Engineer: The target is a putative quinol monooxygenase from Vibrio, and the binder is a nanobody. Residues are numbered sequentially along each chain.
Target sequence: MSEKTLTCVAVFAAREGKAQQLKEILDNLVIHTRKEPGCLSYEVFTSTENNQRFLVNELYKSKADFEYHSNTPYLKALQRELPKLAEEADIRTY
Starting nanobody: QVQLVESGGGLVQAEGSLRLSCLVSGDTTDNDEMGWYRQAPGKQREFVARIRNELTFKYADSVRGRFTISKDNSKKTLYLQMGSLQPEDTAVYYCRLDRGGVYWGQGTQVTVSS

Backbone model:
Amino acid sequence: MSEKTLTCVAVFAAREGKAQQLKEILDNLVIHTRKEPGCLSYEVFTSTENNQRFLVNELYKSKADFEYHSNTPYLKALQRELPKLAEEADIRTY
Amino acid sequence: QVQLVESGGGLVQAEGSLRLSCLVSGDTTDNDEMGWYRQAPGKQREFVARIRNELTFKYADSVRGRFTISKDNSKKTLYLQMGSLQPEDTAVYYCRLDRGGVYWGQGTQVTVSS
């Protein structure tokens, strides 16, 4: 039987003037994350009513695959840049 | 059982910097949400910043770009690095912990002179 899949939803609010930079980093994460064998989907959305806000909808084969993603160099790079680019971040798993 | 002790406040000139610390005693988990609030004389306590981890945090609009919240779970310490301080930042700053209830520290005074 398959392991239970894990959904992750991340919401980011860019600092004023930083939305384009944040979006470019998230787009780069899409490229890298989709290559992970445990990543089933990874998609970035921009709010139609607020172009400073982004949602990332993520699906992984298992909790272990999400933990693998969480420790990748590109996600650690996001962690270092995020305080400069975002005034709010909220990551939840289901 | 859980106690929060703030430190690092003081008197500073406008445009100066301060770093506040909040030491947590008792049992603490890496997943606790913690934050800073402040209360100026004659005003209600207001939100400054909160953090659960490096990917889950929020800042009040009034401090964005100037303050940085961080947490060192190995030291059980929450920090607030405050830069570009202005007289309007003068307040008592309180540490908050959310764990099955809300816990507050005693507060530390920050006074910014012009």
The structures and the binding outcomes here are all computed, not measured, and may turn out to be wrong.

Engineer: The first mutant is E54H/Y59E, with both changes in the binder's CDR2 loop. What do the old residues do?

Analyst: Binder Glu54 makes only slight contact with the target's Gln79 and Leu82. Binder Tyr59 does more: its backbone pairs by hydrogen bonds with the backbone of target Glu87, and its side chain rests against that residue. The double mutant is disfavored by the calculation. The model finds no reliable placement for either new residue. One likely problem is that Glu59 brings a negative charge towards the negative Glu87, though the two changes are not separated.

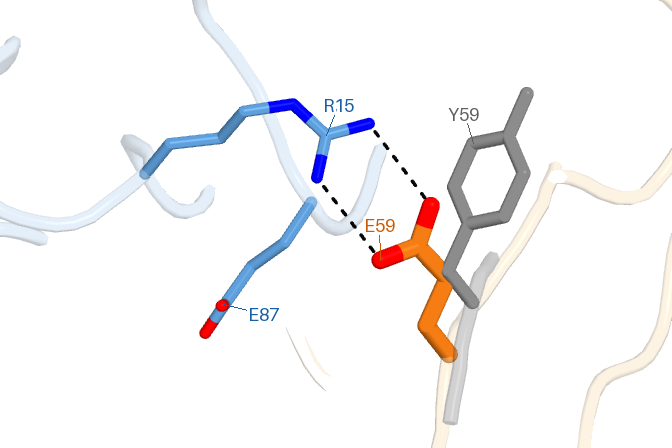
Y59E in close-up, with the old side chain gray, the new one orange, and the target's Arg15 and Glu87 blue. In every panel, a dashed line is a polar contact in that particular model; some don't hold up in repeat predictions, and the text doesn't count them.

Engineer: Same baseline, then. Next is F57R/Y59P, again in CDR2.

Analyst: Binder Phe57 lies against target Leu82, Ala86, Glu87, Glu88 and Ala89, and its backbone pairs with that of Ala89. Tyr59 has the Glu87 contacts already described. Predicted affinity is lower for this mutant, and neither replacement gets a dependable position. Arginine has no aromatic ring to offer Leu82 and Ala86, which may matter here, but Y59P could be responsible too.

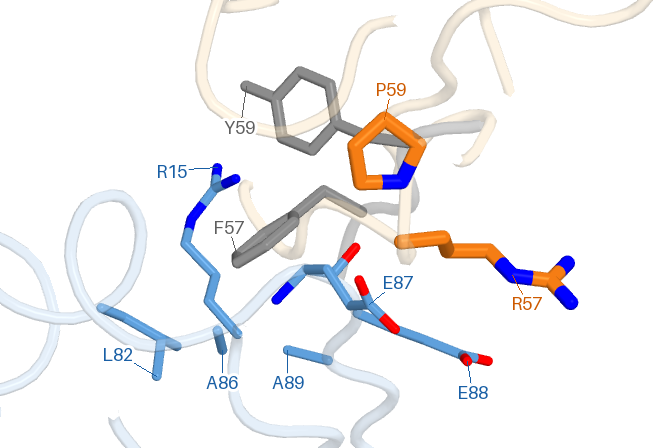
F57R and Y59P laid onto the earlier design's pose, near target residues including Leu82, Glu87 and Ala89.

Engineer: The baseline is still the starting design. Now E54P/V102T, one change in CDR2 and one in CDR3.

Analyst: Glu54 has its slight contact with target Gln79 and Leu82, while Val102 has no steady contact with the target. The mutant is expected to be a much stronger binder than the baseline, so both changes are carried forward. Pro54 now sits against Gln79, and the backbone of neighboring Leu55 gains a pairing with that of target Asp90. There is a cost: binder Arg64 loses its contact and salt bridge with Glu87. Thr102 touches nothing, just as Val102 did. A compact, uncharged proline may suit the place beside Gln79 better than an acid does.

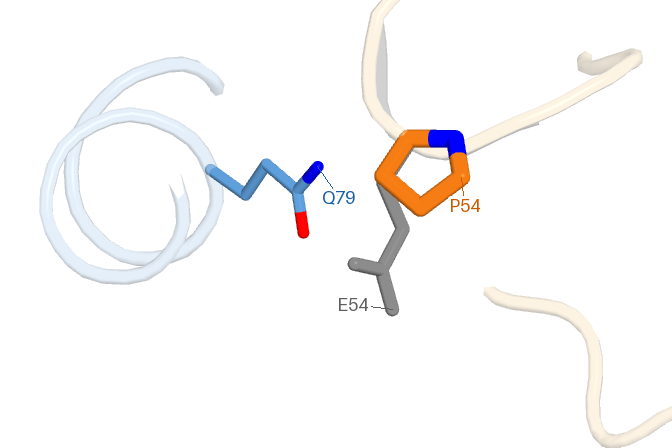
E54P in close-up, with the target's Gln79.

Engineer: With Pro54 and Thr102 in the baseline, what about P54L/L55G?

Analyst: Pro54 rests on target Gln79. Leu55 touches Gln79 and Ile91, and its backbone pairs with Asp90. Together the changes are strongly disfavored by the calculation, and the model no longer places this part of the loop with any confidence. Glycine removes the whole Leu55 side chain, a plausible loss beside Ile91. Whether leucine at 54 also hurts can't be told from this pair.

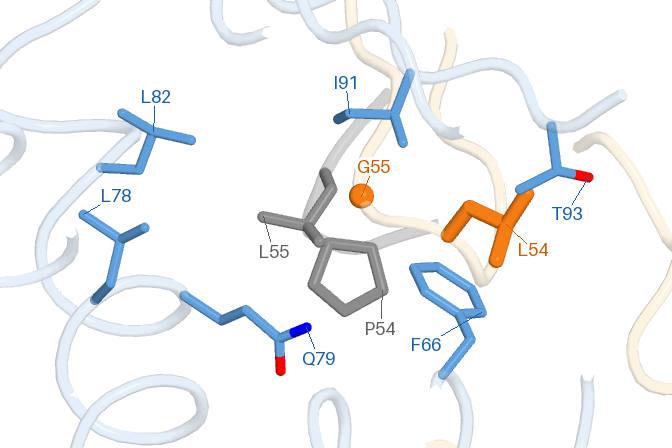
P54L and L55G in close-up, with target residues including Leu78, Gln79, Leu82 and Ile91.

Engineer: Next is T28S/T102V, a CDR1 change combined with a return to valine in CDR3.

Analyst: Neither Thr28 nor Thr102 has a steady contact with the target. Predicted affinity is essentially unchanged, and the baseline stays as it is. The new residues don't reach the target either; the one difference is that binder Thr56 now touches Asp90. Since valine at 102 costs nothing visible here, the earlier gain with E54P/V102T probably owes little to V102T.

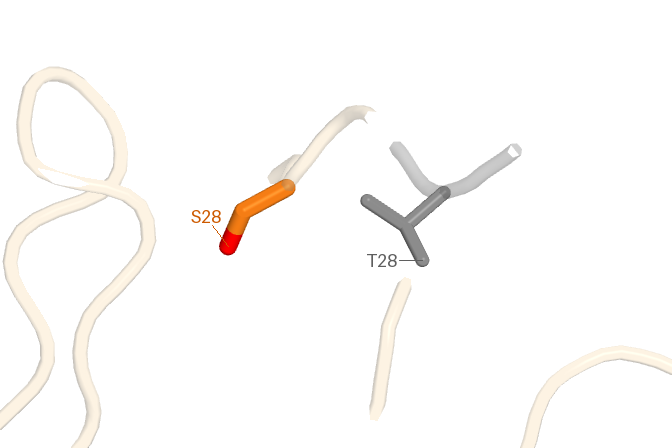
T28S, with the old binder laid onto the new pose; no target residue is close enough to be drawn.

Engineer: Back to CDR2 with a single change, Y59N.

Analyst: Tyr59 still pairs through its backbone with target Glu87 and lays its ring against it. With asparagine there instead, the mutant is expected to be a far stronger binder, and Asn59 joins the baseline. The backbone pairing survives, and the new side chain adds a hydrogen bond to Glu87. Nearby, Arg64 touches Glu87 again, the backbone of Gly65 hydrogen-bonds to Glu87, and the backbone of Phe67 does the same with target Arg15. Asp61 is no longer close to Glu87, while Thr56 loses a hydrogen bond to the backbone of Ile91. A small, neutral, polar side chain seems a good match for the acid.

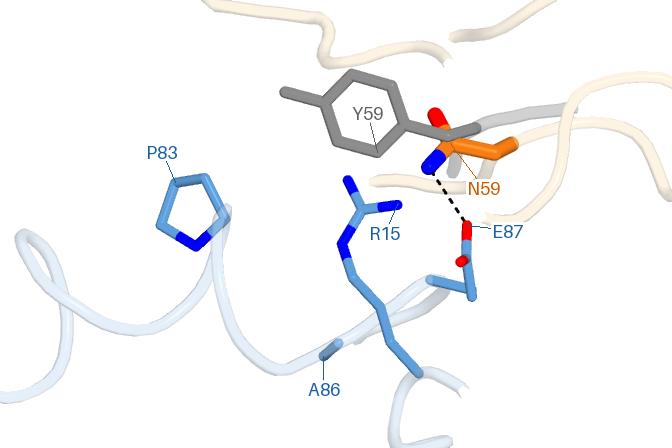
Y59N in close-up, with the target's Arg15, Pro83, Ala86 and Glu87.

Engineer: If an amide works at 59, does a longer one? The mutant is T56N/N59Q.

Analyst: Thr56 has only light contact with target Ala89, Asp90 and Ile91; Asn59 holds Glu87 through both backbone and side chain. Predicted affinity is much lower for the pair, and neither new residue is placed reliably. Glutamine has the same amide on a longer chain, so length may matter at 59, but T56N is an equally open suspect.

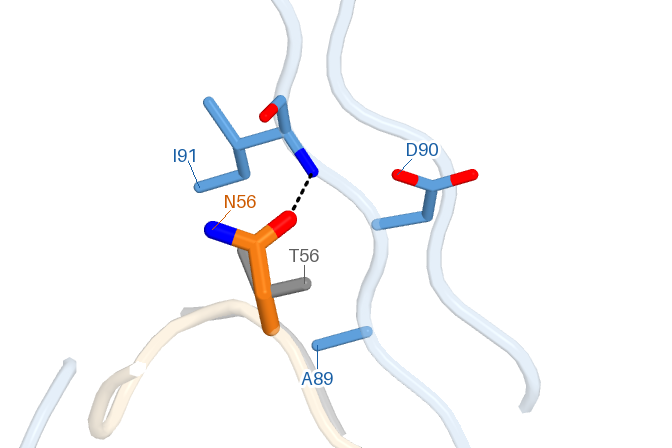
T56N in close-up, with the target's Ala89, Asp90 and Ile91.

Engineer: Asn59 stays, then. R99S is next, in CDR3.

Analyst: Arg99 makes no steady contact with the target. This mutant is predicted to bind about as well as the baseline, which is kept. Ser99 doesn't touch the target either, so swapping a large charged residue for a small one would be expected to matter little.

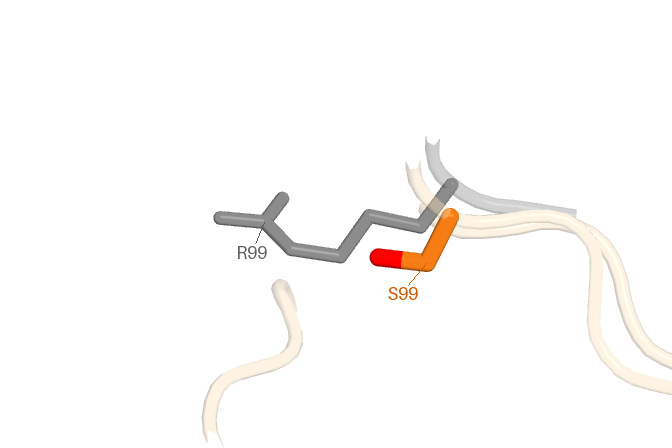
R99S in close-up; no target residue is close enough to be drawn.

Engineer: Now F57S, on its own this time.

Analyst: Phe57 still covers target Leu82, Ala86, Glu87, Glu88 and Ala89, with its backbone paired to Ala89. The calculation strongly disfavors serine here, and the model has no trustworthy position for it. Serine is small and polar, so it probably can't replace the ring's broad contact.

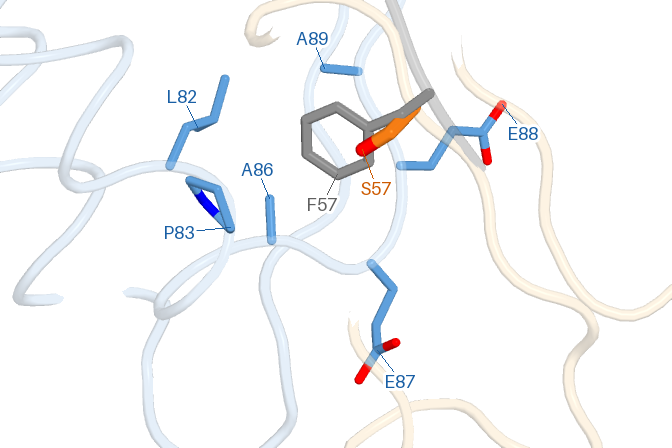
F57S laid onto the earlier design's pose, near target residues including Leu82, Ala86, Glu88 and Ala89.

Engineer: What happens with T56K, next door?

Analyst: Thr56 touches Ala89, Asp90 and Ile91 only lightly. The lysine mutant is expected to be a stronger binder, a plain gain rather than a large one, and it becomes the baseline. Lys56 forms a salt bridge with target Asp90, and its side chain hydrogen-bonds to the backbone of Ile91. The backbone of Leu55 also gains a pairing with Ile91. Opposite charges probably account for much of this, even though target Arg92, a like charge, is close by.

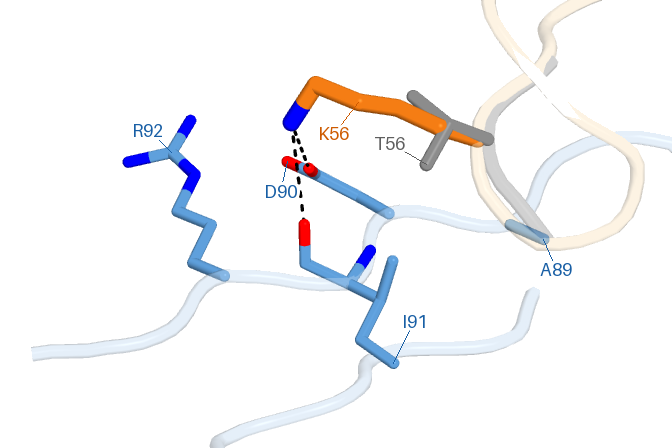
T56K in close-up, with the target's Ala89, Asp90, Ile91 and Arg92.

Engineer: Would the other common positive residue do as well? K56R.

Analyst: Lys56 has the salt bridge to Asp90, the hydrogen bond to the backbone of Ile91, and Arg92 as an awkward neighbor. Predicted affinity is lower with arginine. Arg56 keeps the salt bridge but loses the hydrogen bond to Ile91, and it now lies against target Arg92. The bulkier positive group may simply be less welcome beside another positive charge.

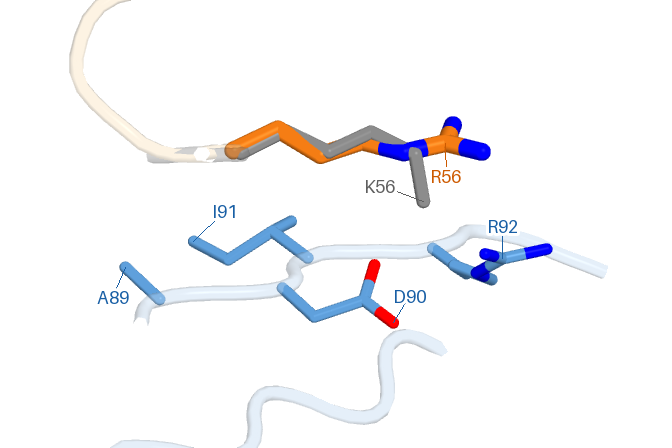
K56R in close-up, with the target's Ala89, Asp90, Ile91 and Arg92.

Engineer: Lys56 remains. On to L55H.

Analyst: In the present baseline, Leu55 touches target Leu75, Gln79 and Ile91, and its backbone pairs with both Asp90 and Ile91. The histidine mutant is expected to be a far weaker binder. His55 gains a hydrogen bond to Gln79 and still touches Gln79 and Ile91, but contact with Leu75 and both backbone pairings disappear. Lys56 also loses its hydrogen bond to Ile91. A more polar ring seems a poor trade for leucine between Leu75 and Ile91.

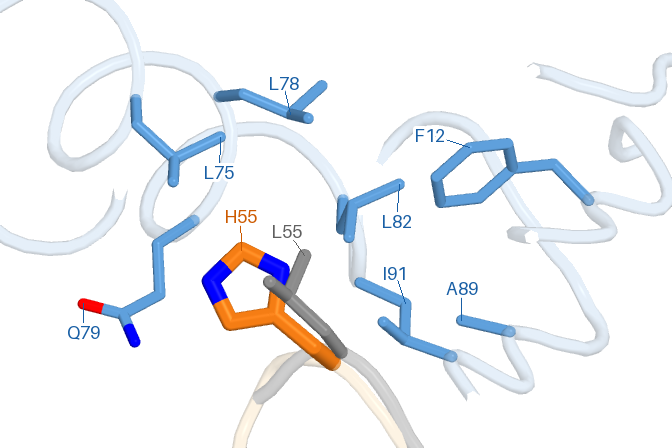
L55H in close-up, with target residues including Leu75, Gln79 and Ile91.

Engineer: F57G removes the side chain at 57 altogether. How does it fare?

Analyst: What goes is the ring lying over target Leu82, Ala86, Glu87, Glu88 and Ala89. Glycine is heavily disfavored by the calculation, and the model can't settle where the residue sits. As with serine, the likeliest loss is the ring's contact surface.

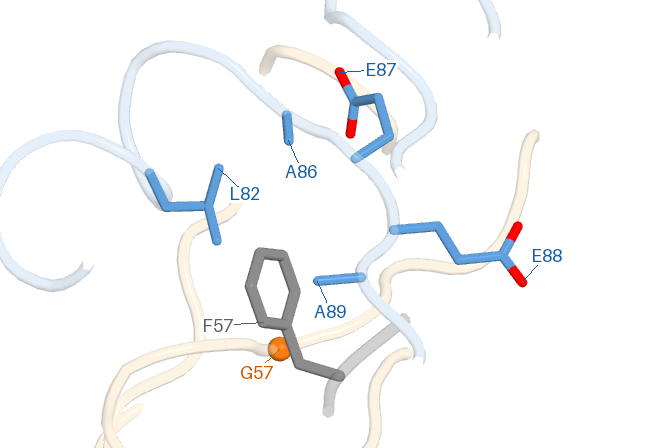
F57G laid onto the earlier design's pose, near the target's Leu82, Ala86, Glu87, Glu88 and Ala89.

Engineer: And L55Y/F57T, which alters both of those positions?

Analyst: Leu55 and Phe57 have the contacts just described, and each also pairs through its backbone with the target strand. For the double mutant, predicted affinity falls a long way, with no dependable placement of either residue. Threonine is much smaller than phenylalanine, which fits the pattern at 57, but the share due to L55Y is unknown.

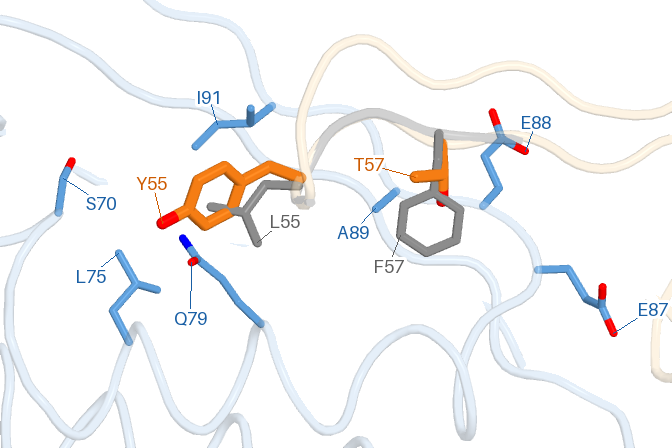
L55Y and F57T laid onto the earlier design's pose, near target residues including Leu75, Gln79, Glu88 and Ile91.

Engineer: The baseline hasn't moved. Next, L55S/K56E.

Analyst: This replaces Leu55, with its contacts to Leu75, Gln79 and Ile91, and Lys56, with its salt bridge to Asp90. The mutant is expected to bind far more weakly. Ser55 retains just a hydrogen bond to Gln79. Glu56 touches Ile91 but sets a negative charge near the negative Asp90. That reversal of charge probably hurts, as may the smaller side chain at 55; the pair doesn't show which weighs more.

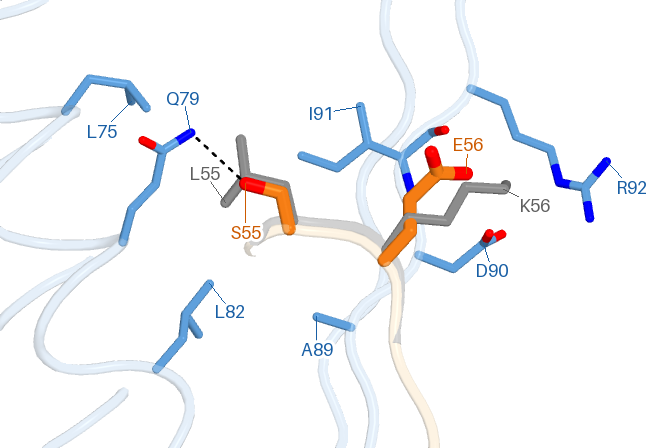
L55S and K56E in close-up, with target residues including Gln79, Asp90, Ile91 and Arg92.

Engineer: L55Y returns with a different partner in L55Y/K58R.

Analyst: Leu55 is as before, and Lys58 rests against target Glu88. The calculation disfavors this mutant by a wide margin, yet the modelled contacts look rich. Tyr55 touches Leu75, Leu78, Gln79, Leu82 and Ile91, hydrogen-bonds to Gln79 and to the backbone of Leu75, and keeps both backbone pairings. Arg58 still rests on Glu88. The one listed loss is Lys56's hydrogen bond to Ile91, which hardly seems enough, so the contacts don't explain the size of the drop.

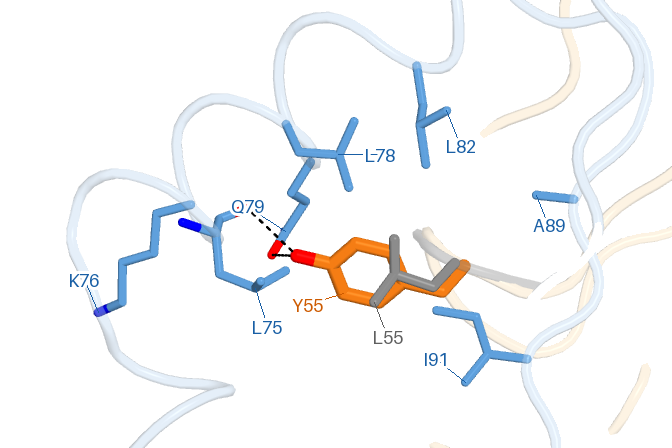
L55Y in close-up, with target residues including Leu75, Leu78, Gln79 and Ile91.

Engineer: Then F57L, which keeps a greasy side chain at 57.

Analyst: Phe57 covers Leu82, Ala86, Glu87, Glu88 and Ala89. Even with leucine, the mutant is predicted to be a much weaker binder. Leu57 keeps its backbone pairing with Ala89 and touches Pro83, Glu87 and Glu88, but not Leu82 or Ala86. Around it, Leu55 swaps Leu75 for Phe12, Lys56 touches Ile91, and Lys58 loses Glu88. Leucine is greasy but lacks the flat aromatic ring, which may be what this site rewards.

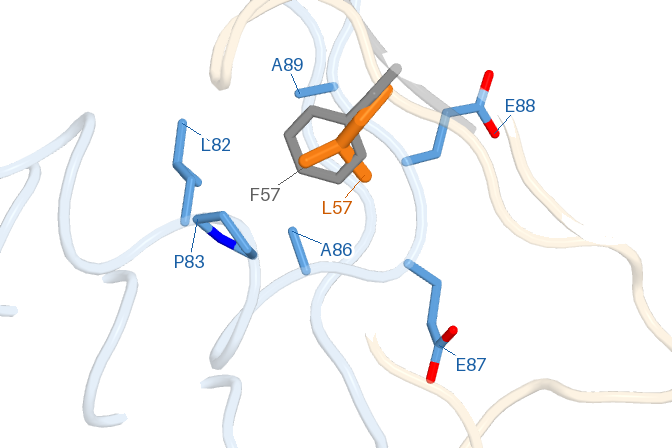
F57L in close-up, with target residues including Leu82, Pro83, Ala86 and Glu88.

Engineer: So which design ends up on top?

Analyst: The baseline holding E54P, T56K, Y59N and V102T, which is predicted to bind far better than the start.
Final nanobody: QVQLVESGGGLVQAEGSLRLSCLVSGDTTDNDEMGWYRQAPGKQREFVARIRNPLKFKNADSVRGRFTISKDNSKKTLYLQMGSLQPEDTAVYYCRLDRGGTYWGQGTQVTVSS

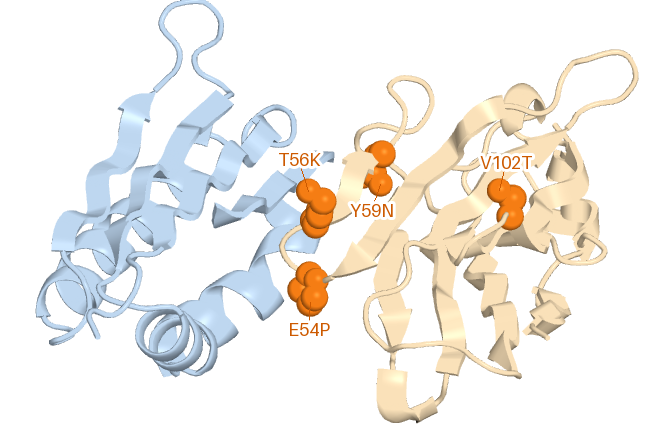
The whole final complex, target pale blue and binder pale orange, with the side chains that differ from the start as orange spheres.

Engineer: What does this target want from a binder?

Analyst: The predictions favor a CDR2 loop that pairs its backbone with the target strand from Glu87 to Ile91, with side chains matched to each neighbor.

Position 57 wants phenylalanine: serine, glycine and leucine each fail alone, and arginine and threonine fail in pairs. Position 55 wants leucine. Histidine fails alone, while glycine, serine and tyrosine fail only in company, and tyrosine shows that more contacts need not mean better predicted binding.

Position 56 favors lysine, facing Asp90; arginine is worse, and an acid is a poor prospect. Position 59 favors asparagine, short and neutral against Glu87. Glutamate, proline and glutamine there all lose, though always alongside another change. Proline looks best at 54, beside Gln79, with its alternatives tested only in pairs.

Lys58 sits against Glu88, and framework residues Arg64, Gly65, Phe67 and Thr68 add support around Glu87 and Arg15, so they are worth keeping. The changes tried at 28, 99 and 102 touch nothing and seem to matter little. Above all, avoid adding negative charge near Glu87 and Asp90, and avoid trimming the side chains at 55 and 57.